Engineer: The target is a MoaD/ThiS family protein from Winogradskyella, possibly just one domain of it: MAVIKYYGAIAEAVKCSEEQMAVADLNISDCMALLKEKYNLHALEVSIALNQNLVEMDSTIKLTDSDEIALLPPFAGG

The starting binder is a nanobody, numbered sequentially along its chain: DVQLVESGGGLVNPGGSLRLSCAASGRTISDDIVGWFRQAPGKEREFVVAIIGEDYTVDAVSLEGRFTISRDNAKNTVYLQINSLRPEDTAVYYCASQENDPGDIGLGAEDFPYWGQGTLVTVSS

Modelled complex:
Amino acid sequence: MAVIKYYGAIAEAVKCSEEQMAVADLNISDCMALLKEKYNLHALEVSIALNQNLVEMDSTIKLTDSDEIALLPPFAGG
Amino acid sequence: DVQLVESGGGLVNPGGSLRLSCAASGRTISDDIVGWFRQAPGKEREFVVAIIGEDYTVDAVSLEGRFTISRDNAKNTVYLQINSLRPEDTAVYYCASQENDPGDIGLGAEDFPYWGQGTLVTVSS
């Protein structure tokens, strides 16, 4: 199972800092849609890293069970 | 008062490596979000890499993993290891920090209230 890490306000909303998730046949966009629905994150701005590299939320990169995904504070600057 | 002082910049050949240091005074930055940014001549300041939370690091995908941030809390210092240097890496490199307040953090340059004065890295062409 892939590892999902949560940071900042996202970790507070999810009420944990880390979990494992089955990601077979999912891409980044699929995974984000599932997590946003599961934890009702639609109002939060989120940046995403795959294996410590920033990726776009609508990315179609396929996930594997060896992957690490981080939901991070947004890069939209003040 | 927070001061961040970068050091370690200089002239290097392509393919070389440098380690930059960011020493902090005025506050302990061990819990801060710390980032490295750079500004090439005639360009806007851009994000390079950050350390978030305890040990999580994230870098810009365009840098191909050549930039590694680390933290030495005993010395109140953050480092940037730059490998496989290319002429396009020539820039002034800035260390920046922000308090790790979960409801009030971001990774844009405007989200960091504390900045060093920069250290110049020049990669010969």
């Amino acid at each position: 199972m892939a590892v999902i890490k949560y940071y900042g306000a996202i970790a507070e909303a999810v009420k944990c800092s880390e979990e494992q998730m089955a990601v077979a046949d999912l891409n980044i966009s699929d995974c984000m849609a599932l997590l946003k629905e599961k934890y009702n994150l639609h109002a939060l701005e989120v940046s995403i890293a795959l294996n410590q590299n920033l990726v776009e939320m609508d990315s179609t990169i396929k996930l594997t069970d060896s992957d690490e995904i981080a939901l991070l504070p947004p890069f939209a600057g003040g | 008062d927070v001061q961040l002082v970068e050091s370690g910049g200089g002239l290097v050949n392509p393919g070389g490596s440098l380690r930059l240091s960011c020493a902090a005074s005025g506050r302990t930055i061990s819990d801060d979000i710390v980032g490295w940014f750079r500004q090439a001549p005639g360009k806007e300041r851009e994000f390079v890499v950050a350390i978030i939370g305890e040990d999580y690091t994230v870098d810009a995908v365009s840098l191909e993993g050549r930039f590694t941030i680390s933290r030495d809390n005993a010395k109140n210092t953050v480092y940037l290891q730059i490998n496989s240097l290319r002429p396009e890496d020539t820039a002034v490199y800035y260390c920046a920090s922000q308090e790790n307040d979960p409801g009030d953090i971001g990774l844009g340059a405007e989200d960091f209230p504390y900045w060093g004065q920069g250290t110049l890295v020049t990669v010969s062409s």

Analyst: All the structures and binding outcomes here come from computational prediction, not from measurement.

Engineer: The first candidate carries T57K, in the binder's CDR2. How does it fare?

Analyst: T57K is predicted to be damaging. It replaces a short hydroxyl-bearing side chain with a long, positively charged one. Neither this candidate nor the starting design has a reliable placement on the target, so contacts cannot explain the drop. The start remains the parent sequence, the best so far, on which each candidate is built.

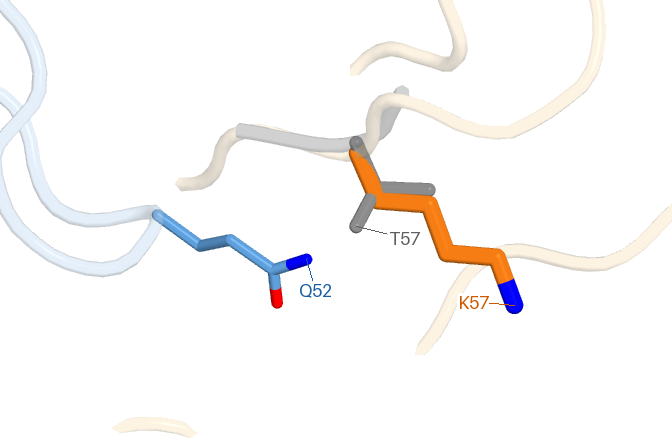
Close-up of T57K near target Gln52, with the old side chain in gray, the new one in orange and target residues in blue. Only one of the repeated predictions is pictured each time, with dashes for its possible hydrogen bonds; the text counts only contacts that most of the models share.

Engineer: What about P102G, in CDR3?

Analyst: It is predicted to be tolerated, ranking about level with the parent sequence. Trading proline's ring for glycine frees the backbone, and Gly102 is modelled just brushing the target's Gly8, Ala9 and Glu12. That faint contact brings no clear gain, so Pro102 stays.

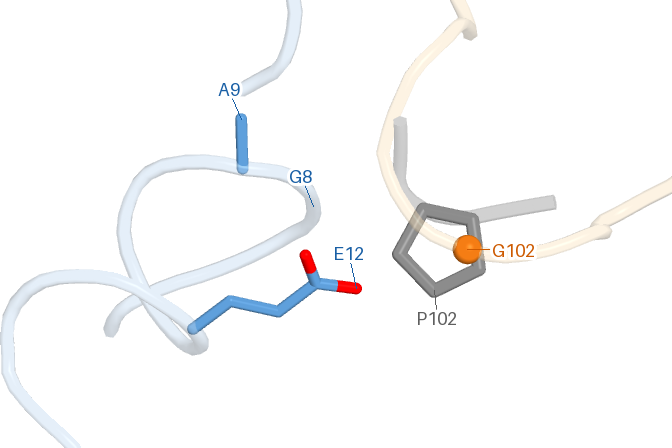
P102G shown with target Gly8, Ala9 and Glu12.

Engineer: And V58I, back in CDR2?

Analyst: That mutation is computed to be unfavorable. Isoleucine keeps valine's branched, hydrophobic character and adds one carbon. The binding geometry is uncertain with either residue, which leaves the cost of so small a change unexplained.

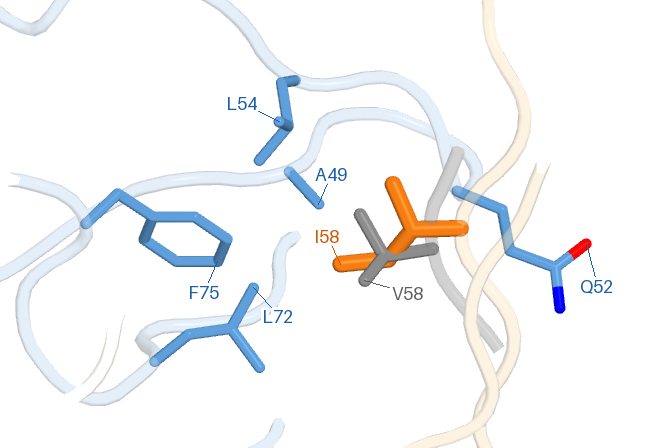
V58I beside target Ala49, Gln52, Leu54, Leu72 and Phe75.

Engineer: What does Y56Q do in the same loop?

Analyst: The prediction is that it is damaging. Glutamine can still form hydrogen bonds, but it lacks tyrosine's broad aromatic face. The ring may matter, though without a settled pose I cannot point to a lost contact.

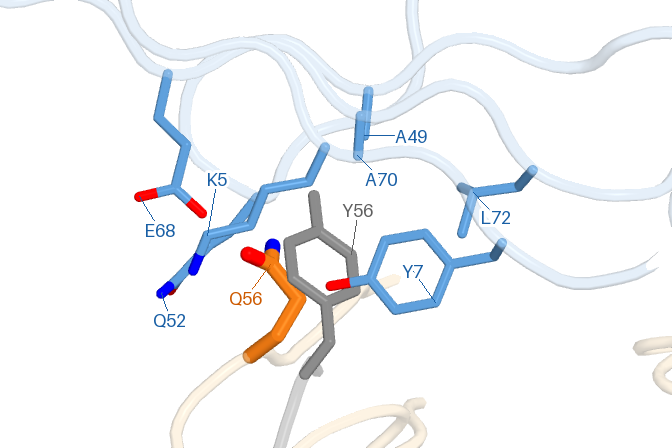
Y56Q with nearby target residues, including Tyr7, Gln52, Ala70 and Leu72.

Engineer: Suppose that position takes Y56F instead.

Analyst: Y56F is also computed to be unfavorable. Phenylalanine keeps the ring and loses only the hydroxyl. Taken with the glutamine result, this suggests the position prefers the ring and polar tip together, although this candidate has no dependable pose either.

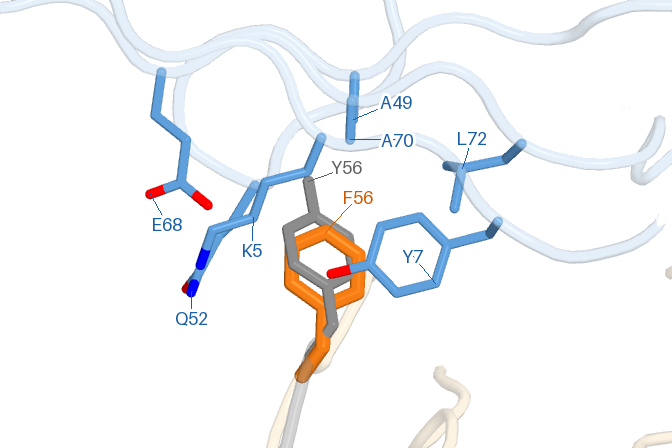
Y56F shown against target Tyr7, Gln52, Ala70 and Leu72.

Engineer: How about Y56F and T57S in CDR2, together with P102Y in CDR3?

Analyst: The combination is predicted to be damaging. It removes a hydroxyl at 56, trims a methyl at 57 and puts an aromatic side chain at 102, and the binder's position stays unresolved. Y56F is unfavorable alone and could account for the result, so this says little about the other two.

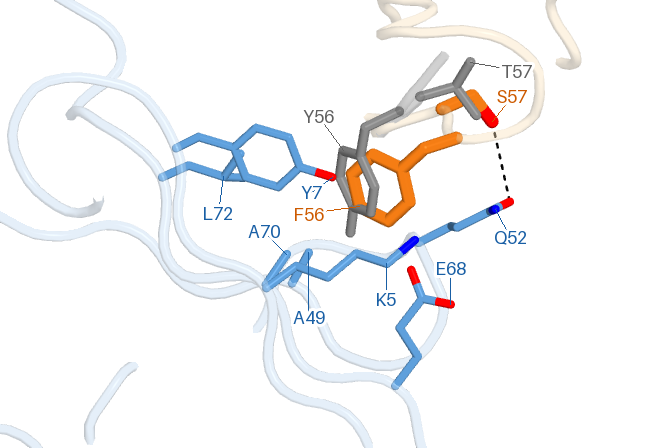
The Y56F and T57S mutations, with target residues including Tyr7, Gln52 and Leu72.

Engineer: What happens with L107V, in CDR3?

Analyst: It is computed to be unfavorable. Valine is shorter than leucine and branches closer to the backbone, which could limit its reach or alter the loop's shape. There are no trustworthy contacts to check either idea against.

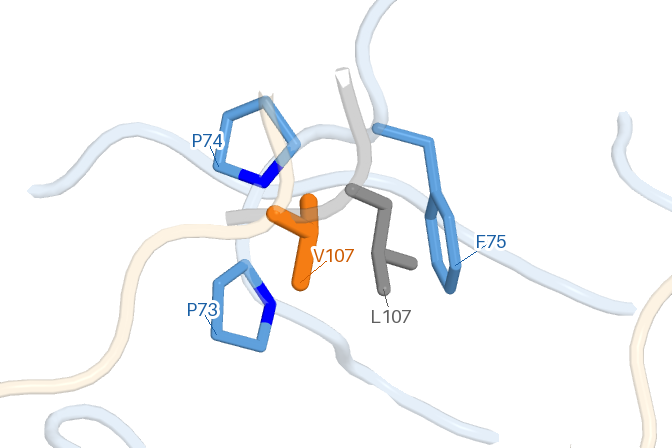
L107V near target Pro73, Pro74 and Phe75.

Engineer: And V58L, in CDR2?

Analyst: Leucine there is predicted to be damaging. It moves the branch point outward and adds bulk while staying hydrophobic. As with isoleucine, no convincing arrangement on the target emerges to show why.

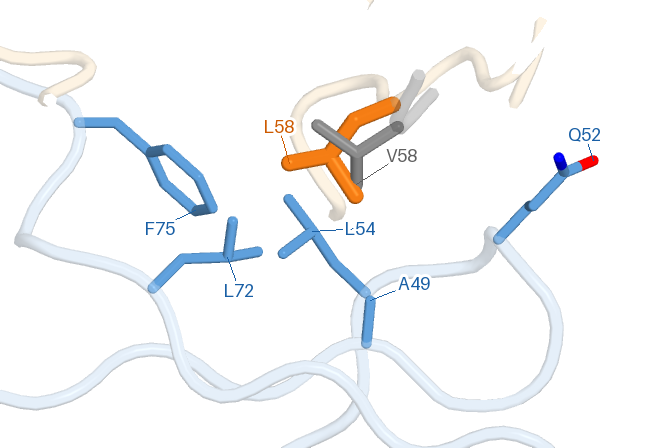
V58L among target Ala49, Gln52, Leu54, Leu72 and Phe75.

Engineer: What does the same position make of V58Y?

Analyst: This too is computed to be unfavorable, and the docking remains uncertain. All three replacements are larger than valine, so limited room is a reasonable inference, though no contact demonstrates it. The parent sequence is still the starting design.

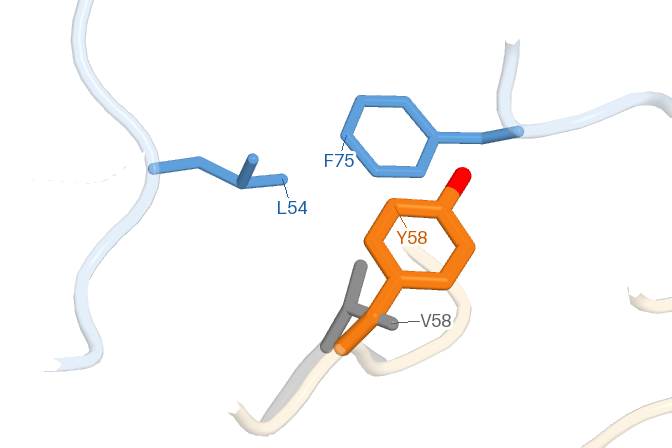
V58Y near target Leu54 and Phe75, with the old binder superimposed on the new pose.

Engineer: Next is D59S, also in CDR2.

Analyst: D59S is predicted to be advantageous, and this candidate becomes the parent sequence. The binder now takes a defined position, with the backbone of Ser59 hydrogen bonding to the backbone of the target's Gln52 and Leu54. Since these bonds use main-chain atoms, the side chain's role is probably indirect. Aspartate's charge is costly to shield from water, and a small neutral serine may let the two backbones approach more easily.

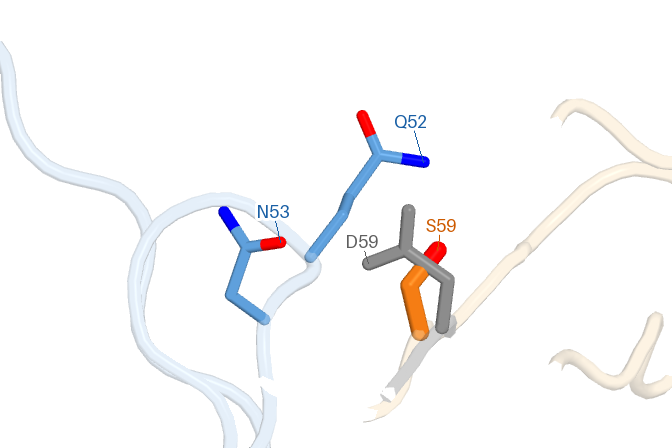
D59S alongside target Gln52 and Asn53.

Engineer: On that parent sequence, what does G103Y do in CDR3?

Analyst: It is predicted to be tolerated, with no clear change. Gly103 has no persistent contact with the target, whereas Tyr103 rests against the target's Glu12, in a helix. Meanwhile the binder's Leu107 loses its packing with target Leu72. The gain and loss may offset each other, and the mutation is not adopted here.

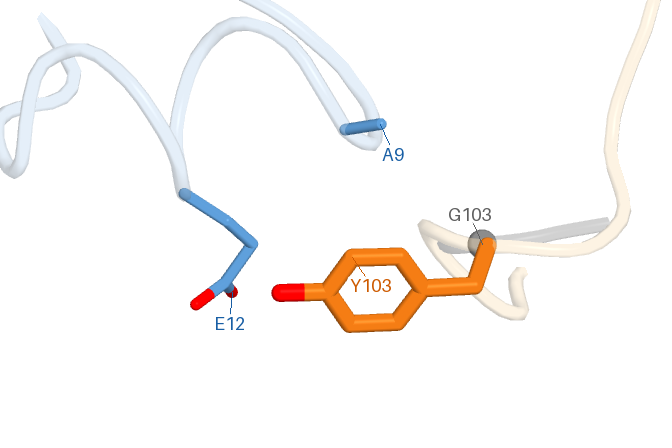
G103Y with target Ala9 and Glu12.

Engineer: How does L107W turn out?

Analyst: The computed outcome is unfavorable. In the parent sequence, Leu107 lies against the target's Leu72 and Phe75 and makes a backbone hydrogen bond with its Pro74. With tryptophan, the binder can no longer be placed with confidence. As the smaller valine also fares worse, this hydrophobic spot seems to suit leucine's particular size and shape.

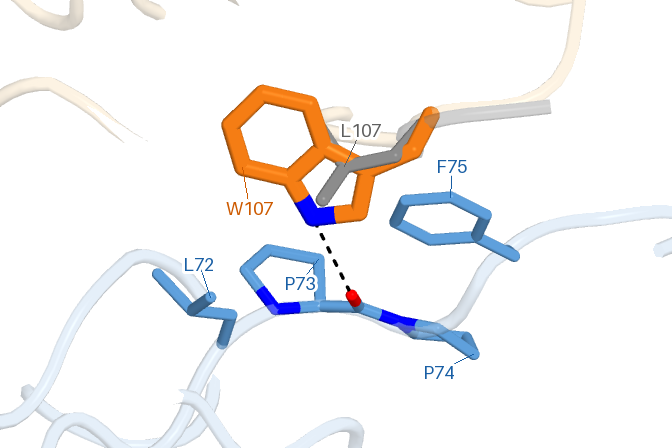
L107W beside target Leu72, Pro73, Pro74 and Phe75.

Engineer: What about Y56M and S59A in CDR2, plus I105M in CDR3?

Analyst: Together they are predicted to be damaging. In the parent sequence, Tyr56 spreads across the target's Tyr7, Gln52, Ala70 and Leu72, Ser59 pairs with the target's backbone, and Ile105 touches its Pro73. After the mutations, the pose is unreliable. Losing Tyr56's flat ring and hydroxyl would fit the earlier results at that position, but no single mutation can be blamed.

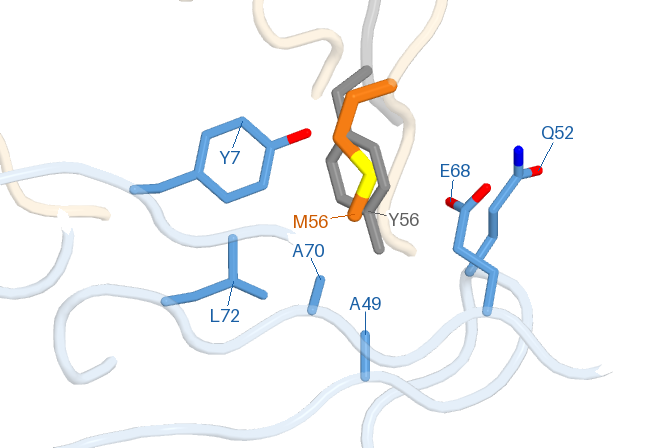
Y56M with target residues including Tyr7, Gln52, Ala70 and Leu72.

Engineer: And G108A, in CDR3?

Analyst: G108A is predicted to be tolerated, leaving the ranking about the same. Gly108 only grazes the target's Pro74, Phe75 and Ala76, while alanine sits against Ala76. The binder's Tyr56 also picks up contact with target Lys5. There appears to be room for a side chain at 108, but a methyl brings no clear benefit, and the parent sequence stands.

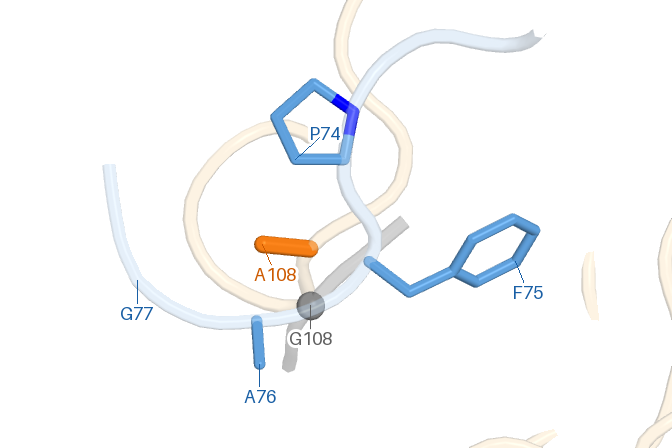
G108A near target Pro74, Phe75, Ala76 and Gly77.

Engineer: What comes of I105W, in the same loop?

Analyst: It is computed to be favorable and joins D59S in the parent sequence. Ile105 contacts only the target's Pro73, while Trp105 covers Tyr7 and Gly8 as well. Glycine leaves the backbone exposed, and tyrosine and proline offer ring surfaces, so a broad indole plausibly fits this patch well. The gain comes even though binder Tyr56 loses contact with target Leu72 and binder Pro102 loses its backbone hydrogen bond to target Ala9.

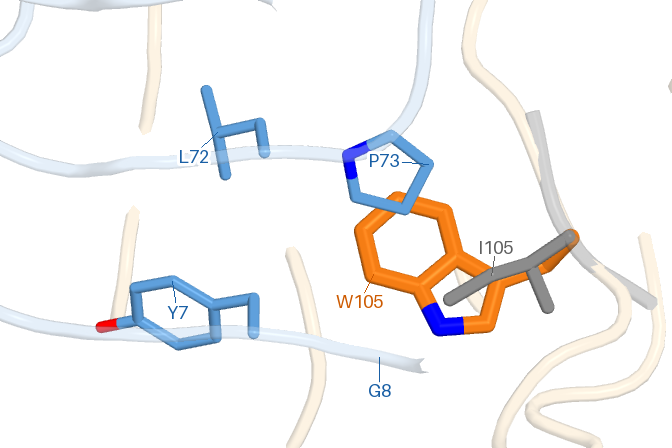
I105W with target Tyr7, Gly8, Leu72 and Pro73.

Engineer: Now take I52Y and S59N in CDR2, with G103A in CDR3.

Analyst: That set is predicted to be severely damaging. The binder's Ile52 skims target Tyr7 and Leu72, and its replacement presses against Tyr7. Asn59 keeps the backbone bonds to target Gln52 and Leu54 and adds hydrogen bonds to the Gln52 backbone and to Asn53. Ala103 loses glycine's light touch on target Gly8, Ala9 and Glu12, while binder Pro102 regains its bond to Ala9. These contacts do not explain so large a drop, and the cause cannot be isolated. Extra hydrogen bonds do not guarantee a better prediction, and none of these mutations is kept.

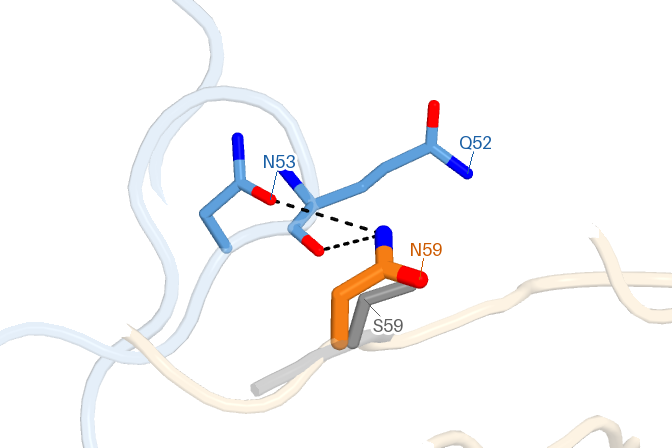
S59N next to target Gln52 and Asn53.

Engineer: What about G103Y, G108L and A109L, all in CDR3?

Analyst: This combination is predicted to be strongly advantageous and becomes the parent sequence. Where Gly103 makes only glancing contact, Tyr103 lies against the target's Ala11 and Glu12 and forms a backbone hydrogen bond with Ala9. Position 108 shifts its backbone bond from target Phe75 to Pro74, and the new leucine nestles against both. Leu109 reaches target Ala76, whereas Ala109 has no lasting contact. The binder's Phe47 and Leu107 also gain backbone bonds to Ala76, though Tyr56 loses contact with target Ala70.

The leucines may help hold the target's nonpolar C-terminal tail in place for backbone pairing. Still, G103Y alone is neutral on an earlier parent sequence and neither leucine is tested singly, so the credit belongs to the set.

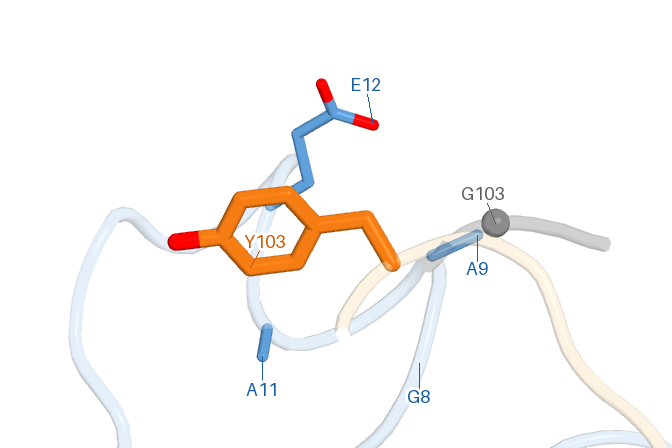
G103Y with target Gly8, Ala9, Ala11 and Glu12.

Engineer: And T57S by itself, in CDR2?

Analyst: The prediction has it as tolerated, with no real change. Thr57 hydrogen bonds to the target's Gln52 through both backbone and side chain, and serine does the same. The shared hydroxyl seems to be what counts, which also fits lysine's poorer result. Thr57 stays.

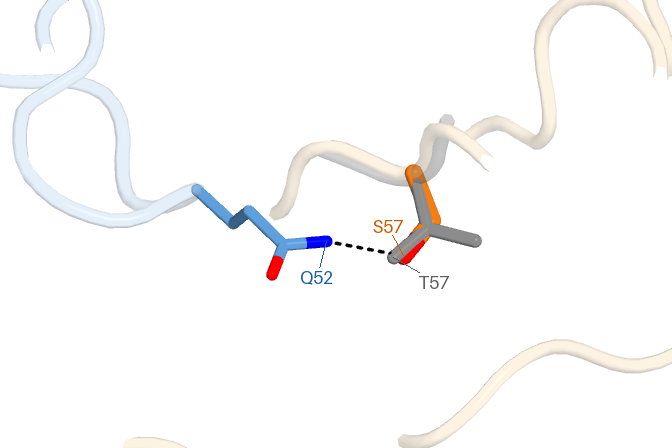
T57S beside target Gln52.

Engineer: Which design is best overall?

Analyst: The one carrying D59S, G103Y, I105W, G108L and A109L. It is predicted to be far better than the start and has a confidently modelled interface. Its sequence is: DVQLVESGGGLVNPGGSLRLSCAASGRTISDDIVGWFRQAPGKEREFVVAIIGEDYTVSAVSLEGRFTISRDNAKNTVYLQINSLRPEDTAVYYCASQENDPYDWGLLLEDFPYWGQGTLVTVSS

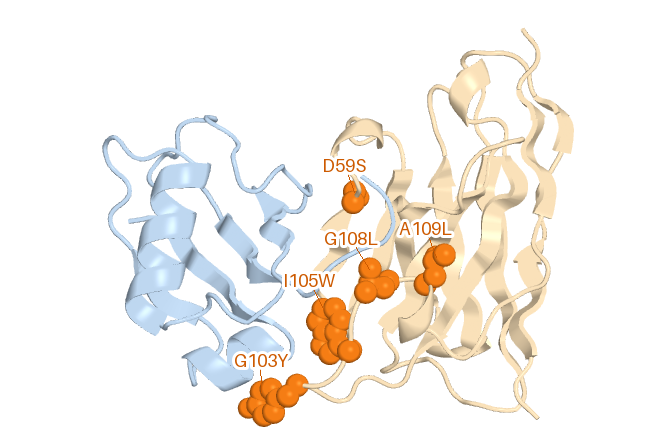
The whole final complex, with the target in pale blue, the binder in pale orange and side chains that differ from the start as orange spheres.

Engineer: So what does this target want from a binder?

Analyst: The predictions favor backbone pairing surrounded by well-fitted nonpolar side chains. In CDR2, they favor a small neutral serine at 59, whose backbone pairs with target Gln52 and Leu54, and threonine or serine at 57 to bond with Gln52. Tyr56 supplies a ring against target Tyr7 and Gln52, and compact Val58 fits against target Leu54 and Leu72. From the framework, Phe47 and Val61 also cover Leu54, with Phe47 reaching Phe75 and Ala76.

In CDR3, they favor a large aromatic at 105 over target Tyr7, Gly8 and Pro73. The backbones of Pro102 and Tyr103 bond to target Gly8 and Ala9, and Tyr103 leans on the helix. Leucines at 107, 108 and 109 line the target's tail from Pro74 to Ala76, with 103, 108 and 109 supported as a group.

They disfavor aspartate at 59, lysine at 57, replacing Tyr56, enlarging Val58, and valine or tryptophan at 107, although most of that evidence comes from candidates with uncertain poses. The combination of I52Y, S59N and G103A is also one to avoid, since it is predicted to be much worse despite its added hydrogen bonds.